Designing a Small Binder for a UspA Domain

The starting design is a 68-residue minibinder set against a UspA domain-containing protein from Euthyneura.

Target sequence: MSTPPRKILIAMDGSKHSDYAFDWYVKYFYKDKDDVLIAYCSEHAGLLTAPFQAPASSAVSRMVREEEMDSASALSQFQKKLQNAGIKGNVIRLSGGKPGEVIVKASEEHKVDMIITGTRGLGTIRRTLMGSVSQYVVHHASCPVLVVRQ

Starting design: MSLEEQIEKAREALEEAIKEGRKYVVFILDDDDDDDDDELFAKLILKELKENGDDGDFDVEFFFIKDN

The binder's first strand pairs with the target's strand from V145 to R149, backbone to backbone. Its first helix lies over target Y28, F29 and M114, with binder E15 forming salt bridges to target R6 and K31. Its second helix meets target T128 to M130, Q135 and H139. All structures and all shifts in binding described here come from computation, with no measurement to confirm them. Each variant alters the binder and is compared with the best design so far.

1. What happens with L14->M in the first helix and D30->P in the first strand? Result: The pair is predicted to be beneficial and is carried forward. M14 keeps leucine's contacts with target F29, M114 and L146 and adds P144, perhaps because its flexible chain reaches farther. P30 gives up hydrogen bonds to target Y20 and the R149 backbone, resting against R149 and Q150 instead. Neither change can be credited alone.

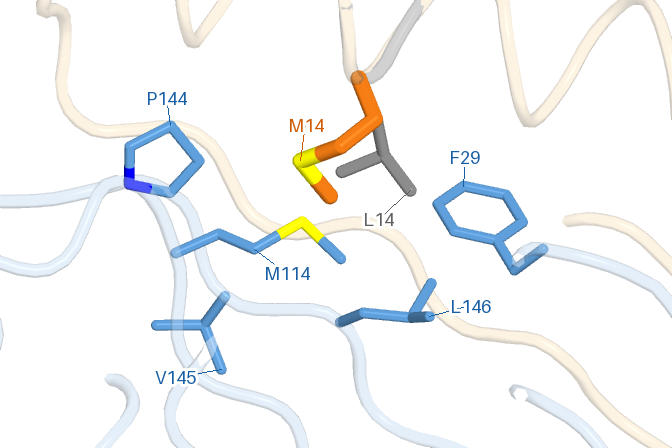
L14->M near target F29, M114, P144 and L146, with the old side chain gray, the new one orange and target residues blue. In every panel, a dashed line is a polar contact in that particular model; a bond that most other predictions lack is treated as absent in the text.

2. How does the binder fare with K23->R in a loop and V26->A in the first strand? Result: These changes are predicted to be beneficial, and both are kept. Like lysine, R23 hydrogen-bonds to the target H139 backbone, but it also bonds to A141 and touches S142, plausibly through its broader charged tip. A26 loses side-chain contact with target L146 while preserving the strand pairing.

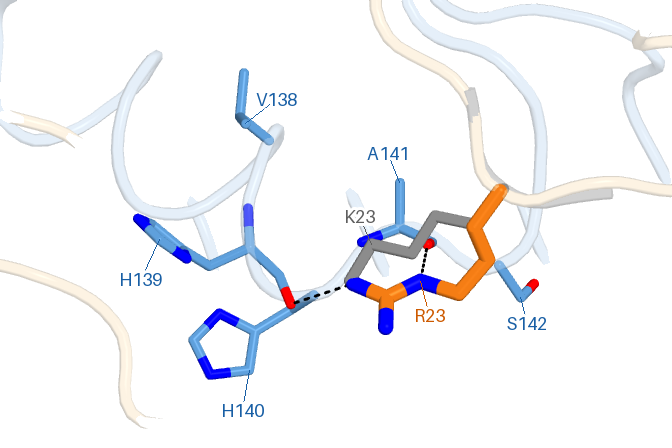
K23->R beside target V138 through S142.

3. What about I7->G and A17->S, both in the first helix? Result: The predicted effect is strongly deleterious. I7 rests against target Y28, which glycine hardly reaches, while S17 still meets target P144. Lost hydrophobic cover and glycine's tendency to loosen helices are likely causes.

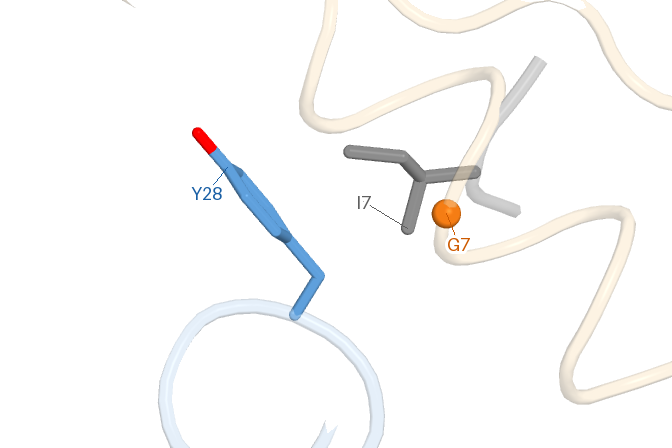
I7->G beside target Y28.

4. Suppose we combine E15->D in the first helix, D31->S in a loop and F41->Y in the second helix? Result: The combination is predicted to be neutral and is not kept. The shorter D15 still forms salt bridges with target R6 and K31. Binder position 31 has no steady contact either way. Y41 retains contact with target L129 and R149 and adds a hydrogen bond to R149, without evident net gain.

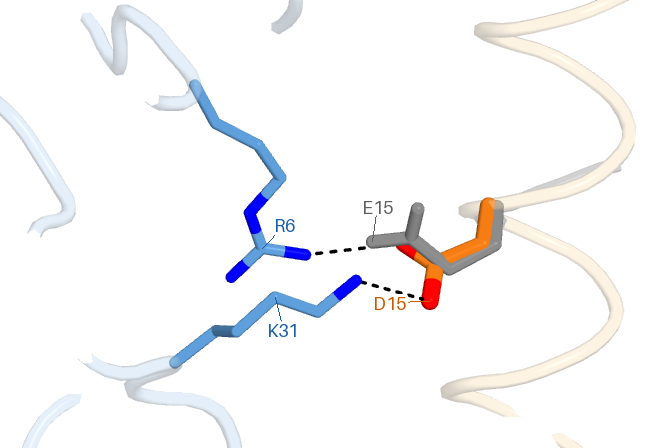
E15->D with target R6 and K31.

5. What follows from M14->I, Y24->I in the first strand and D67->W near the binder's end? Result: This variant is predicted to be deleterious. Of methionine's target partners, I14 keeps only F29, suggesting that the branched chain fills the site less well. I24 preserves contact with target P144 and V145. W67 trades a hydrogen bond to target Y20 for contact with W24 and Y28.

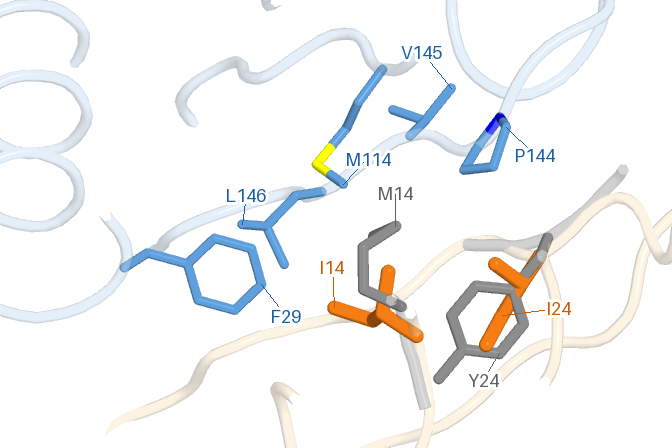
M14->I and Y24->I near target F29, M114 and P144 through L146.

6. How do E15->Y and, in the second helix, N52->S play out? Result: They are predicted to be strongly deleterious. No reliable placement emerges for the binder, so its new contacts are unknown. Tyrosine lacks the charge that pairs E15 with target R6 and K31, and serine may fall short of target Q135, which N52 touches.

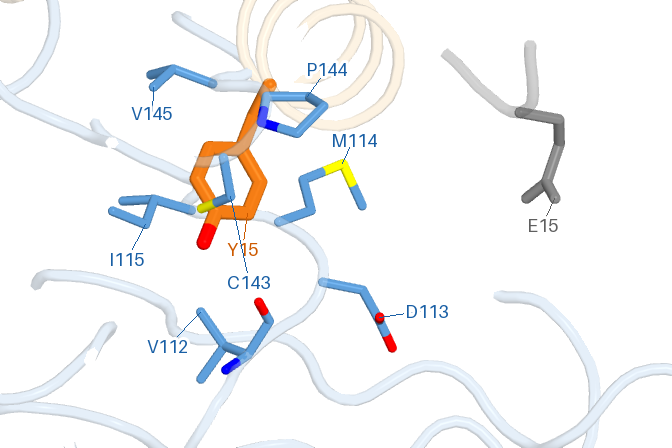
E15->Y, laid onto the earlier design's pose, near target V112 through I115 and C143 through V145.

7. What if M14->D comes with Y24->F and D67->S? Result: A strongly deleterious effect is predicted. D14 holds no steady contact, probably because a short, charged chain suits methionine's hydrophobic site poorly. The first helix's contacts shift, and binder R11 loses its hydrogen bond to the target Y28 backbone. F24 keeps tyrosine's contacts, while S67 lets go of target Y20.

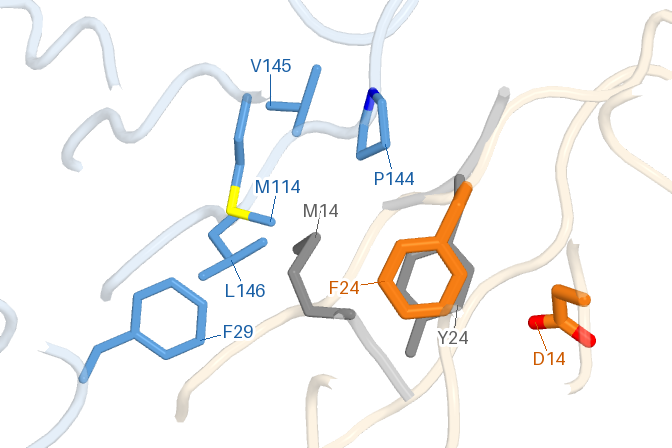
Y24->F and M14->D near target F29, M114 and P144 through L146.

8. What do E48->Y and N52->Y do in the second helix? Result: Together they are predicted to be strongly deleterious. The binder's position becomes uncertain. In the best design so far, E48 hydrogen-bonds to the backbone of target L129 and M130, and N52 lies against target Q135. Bulky rings may fit this spot badly.

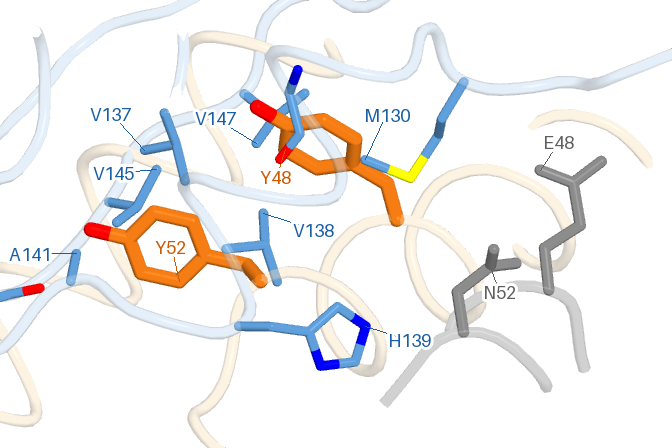
E48->Y and N52->Y, laid onto the earlier design's pose, near target M130, S134, V138 and H139.

9. And R11->L in the first helix with E48->I? Result: The prediction is strongly deleterious. The model cannot place this variant with confidence. R11 hydrogen-bonds to the target backbone at Y28, as E48 does at L129 and M130. Leucine and isoleucine side chains cannot form such bonds, which may explain the outcome.

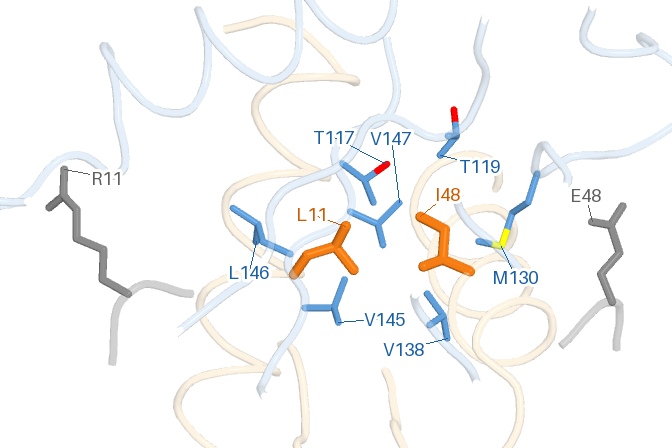
E48->I and R11->L, laid onto the earlier design's pose, near target T117, T119, M130 and V145 through V147.

10. What comes of A10->W and E15->Q in the first helix? Result: The pair is predicted to be deleterious. Where alanine only grazes target F29, tryptophan lies against W24, F29 and L146. But uncharged Q15 loses the salt bridges to target R6 and K31, and binder D67 loses its bond to target Y20. These losses may outweigh the added hydrophobic contact.

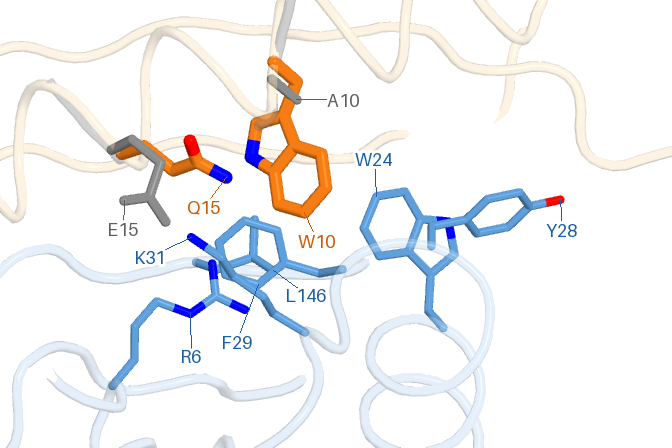
A10->W and E15->Q with target R6, W24, Y28, F29, K31 and L146.

11. How does the first strand respond to Y24->M and V25->M? Result: This variant is predicted to be strongly deleterious. M24 keeps its backbone pairing with target V145 but loses P144. M25 still touches target V138, yet binder F58 loses V138 and H139, and binder L49 loses target M130. The longer chain at 25 may be displacing its neighbors.

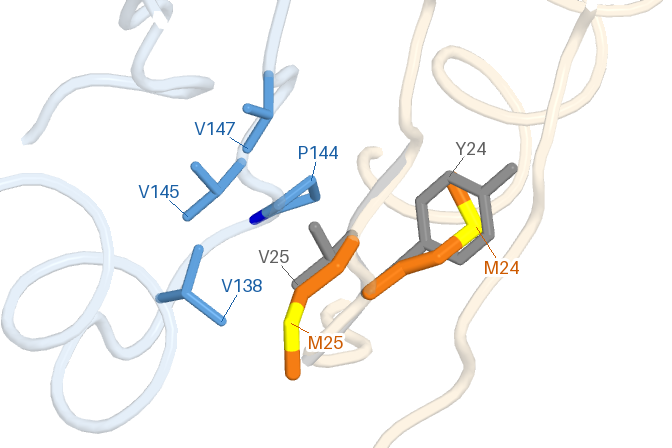
Y24->M and V25->M with target V138, P144, V145 and V147.

12. What happens when F41->Y is paired with E48->Q? Result: The predicted effect is neutral, and neither change is kept. Y41 again adds a hydrogen bond to target R149. Q48 leaves target T128 and L129 but keeps the bond to the M130 backbone and meets Q135, to which binder N52 now bonds. Hydrogen bonding therefore seems to matter more than charge at 48.

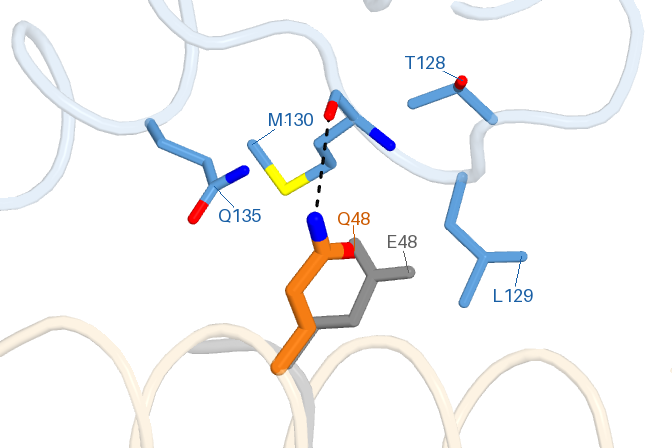
E48->Q with target T128, L129, M130 and Q135.

13. What of A10->S with M14->D? Result: These changes are predicted to be strongly deleterious. S10 loses alanine's slight contact with target F29, and D14 retains only target P144. Binder R11 loses its backbone hydrogen bond to the target, and binder E15 its salt bridges. As in variant 7, aspartate at 14 appears to unsettle the helix.

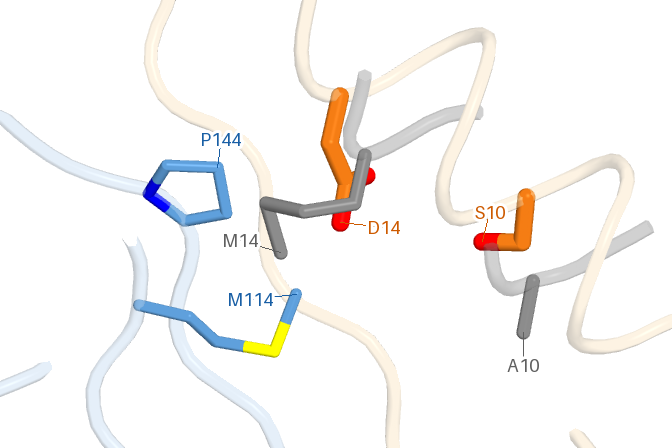
M14->D and A10->S near target M114 and P144, with the old binder laid onto the new pose.

14. Where do E15->Q, L49->G in the second helix and F58->Y in a loop lead? Result: The set is predicted to be strongly deleterious. No dependable pose is found. Glutamine removes the charge facing target R6 and K31, glycine removes the side chain covering target M130 and H139, and tyrosine adds a hydroxyl to the ring that meets target V138 and H139. Any of these could contribute.

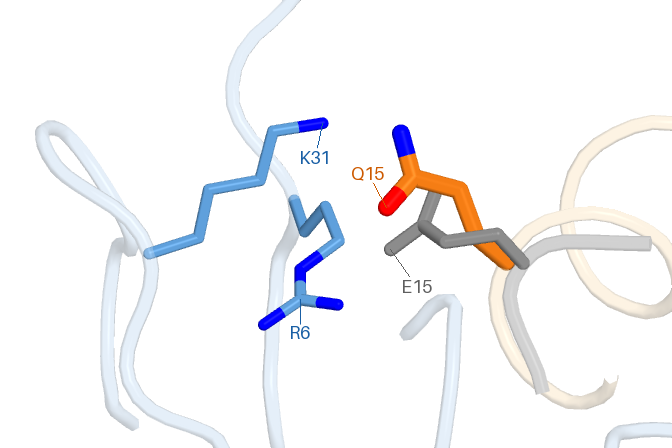
E15->Q with target R6 and K31.

15. What about L3->V and Q6->K in the first helix, plus D55->L in a loop? Result: The trio is predicted to be beneficial and joins the best design so far. V3 loses leucine's contact with target Y28, and binder position 6 has no steady partner before or after. L55 just brushes target H139, where aspartate had no steady contact. The contacts do not explain the gain.

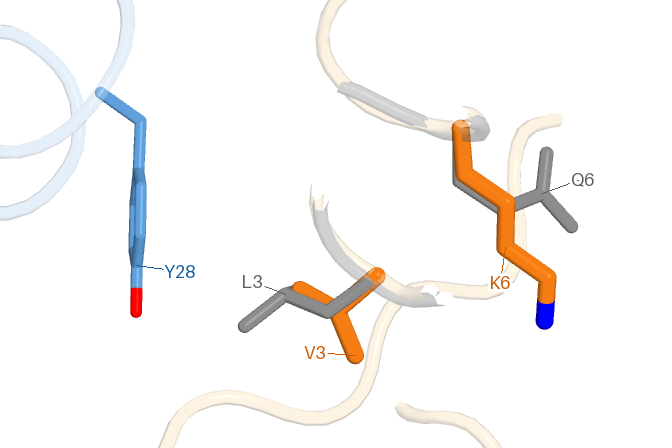
L3->V and Q6->K near target Y28.

16. How do I18->Y in the first helix, F27->D in the first strand and E48->A fare? Result: A strongly deleterious outcome is predicted. Y18 adds target R6 and M114 to isoleucine's contact with D113. D27 keeps target V147 and gains a salt bridge to R149, but loses M130. A48 forfeits the hydrogen bonds to target L129, M130 and Q135. Binder L49 also leaves M130, so uncovering that residue may be costly.

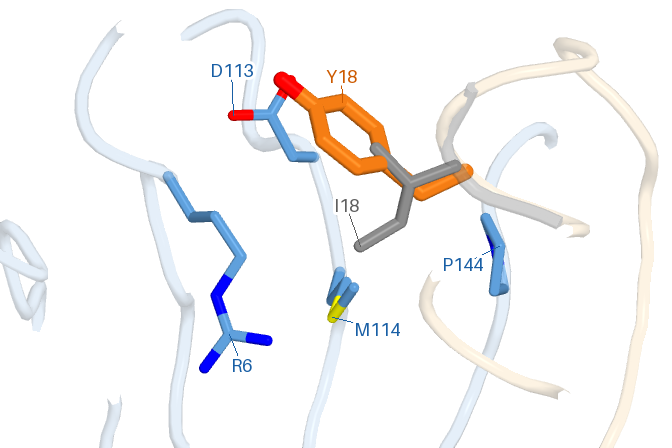
I18->Y with target R6, D113, M114 and P144.

17. Suppose we make I7->V, R22->E in a loop and P30->F? Result: The variant is predicted to be strongly deleterious. V7 still meets target Y28, and E22, like arginine, only skims the target around P144. F30 reaches target Y20 and W24 and restores backbone pairing with R149. Meanwhile binder Y24 loses target P144, and binder D67 its bond to target Y20. These mixed shifts do not readily explain so large a drop.

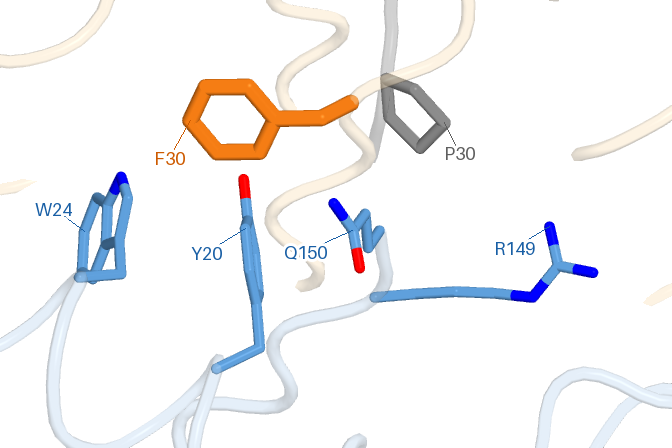
P30->F with target Y20, W24, R149 and Q150.

18. What do E15->D and, in the second strand, E61->D bring? Result: They are predicted to be neutral and are not kept. D15 preserves the salt bridges to target R6 and K31, and binder position 61 has no steady contact with either side chain. As in variant 4, a shorter acid at 15 seems sufficient.

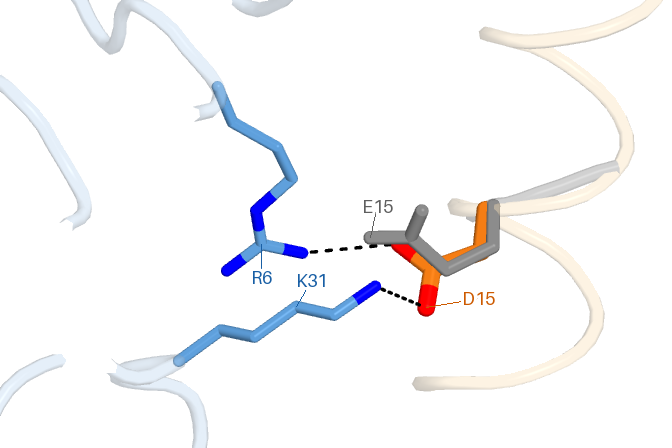
E15->D with target R6 and K31.

The best design overall is variant 15, carrying L3->V, Q6->K, L14->M, K23->R, V26->A, D30->P and D55->L. Together these changes are predicted to be strongly beneficial relative to the start, and the interface is modelled with confidence.

Final design: MSVEEKIEKAREAMEEAIKEGRRYVAFILPDDDDDDDDELFAKLILKELKENGDLGDFDVEFFFIKDN

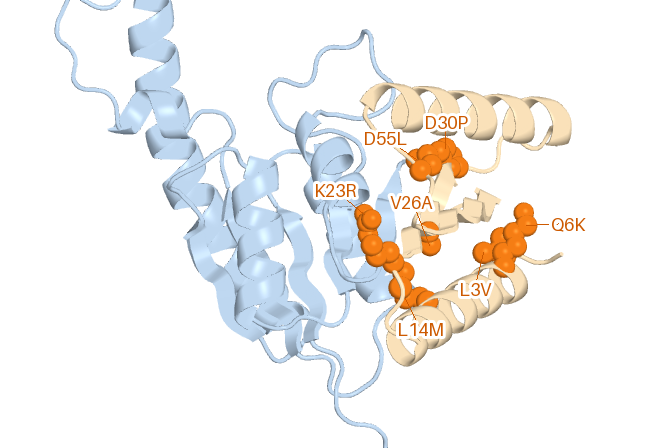
The final complex, with the target pale blue, the binder pale orange and side chains that differ from the start as orange spheres.

What does this target want from a binder? Because the changes come in groups, preferences at single positions remain inferences. The predictions favor a strand at binder positions 24 to 28 that pairs with target V145 to R149, with Y24 against target P144, a compact V25 against V138 and a hydrophobic F27 against M130. Alanine is accommodated at binder position 26, and proline at 30.

In the first helix, they favor a hydrophobic side chain such as isoleucine at 7 for target Y28, methionine at 14 for the patch around target F29 and M114, and either acid at 15 for target R6 and K31. Arginine at 11 and 23 and glutamate or glutamine at 48 supply hydrogen bonds to the target backbone, while binder L49 and F58 cover target V138 and H139.

The predictions weigh against aspartate at 14 or 27, an uncharged residue at 15, glycine at 7 or 49, and small, aliphatic or aromatic replacements at 48. Added bulk or a new salt bridge brings no predicted benefit in the variants that also give up these established contacts.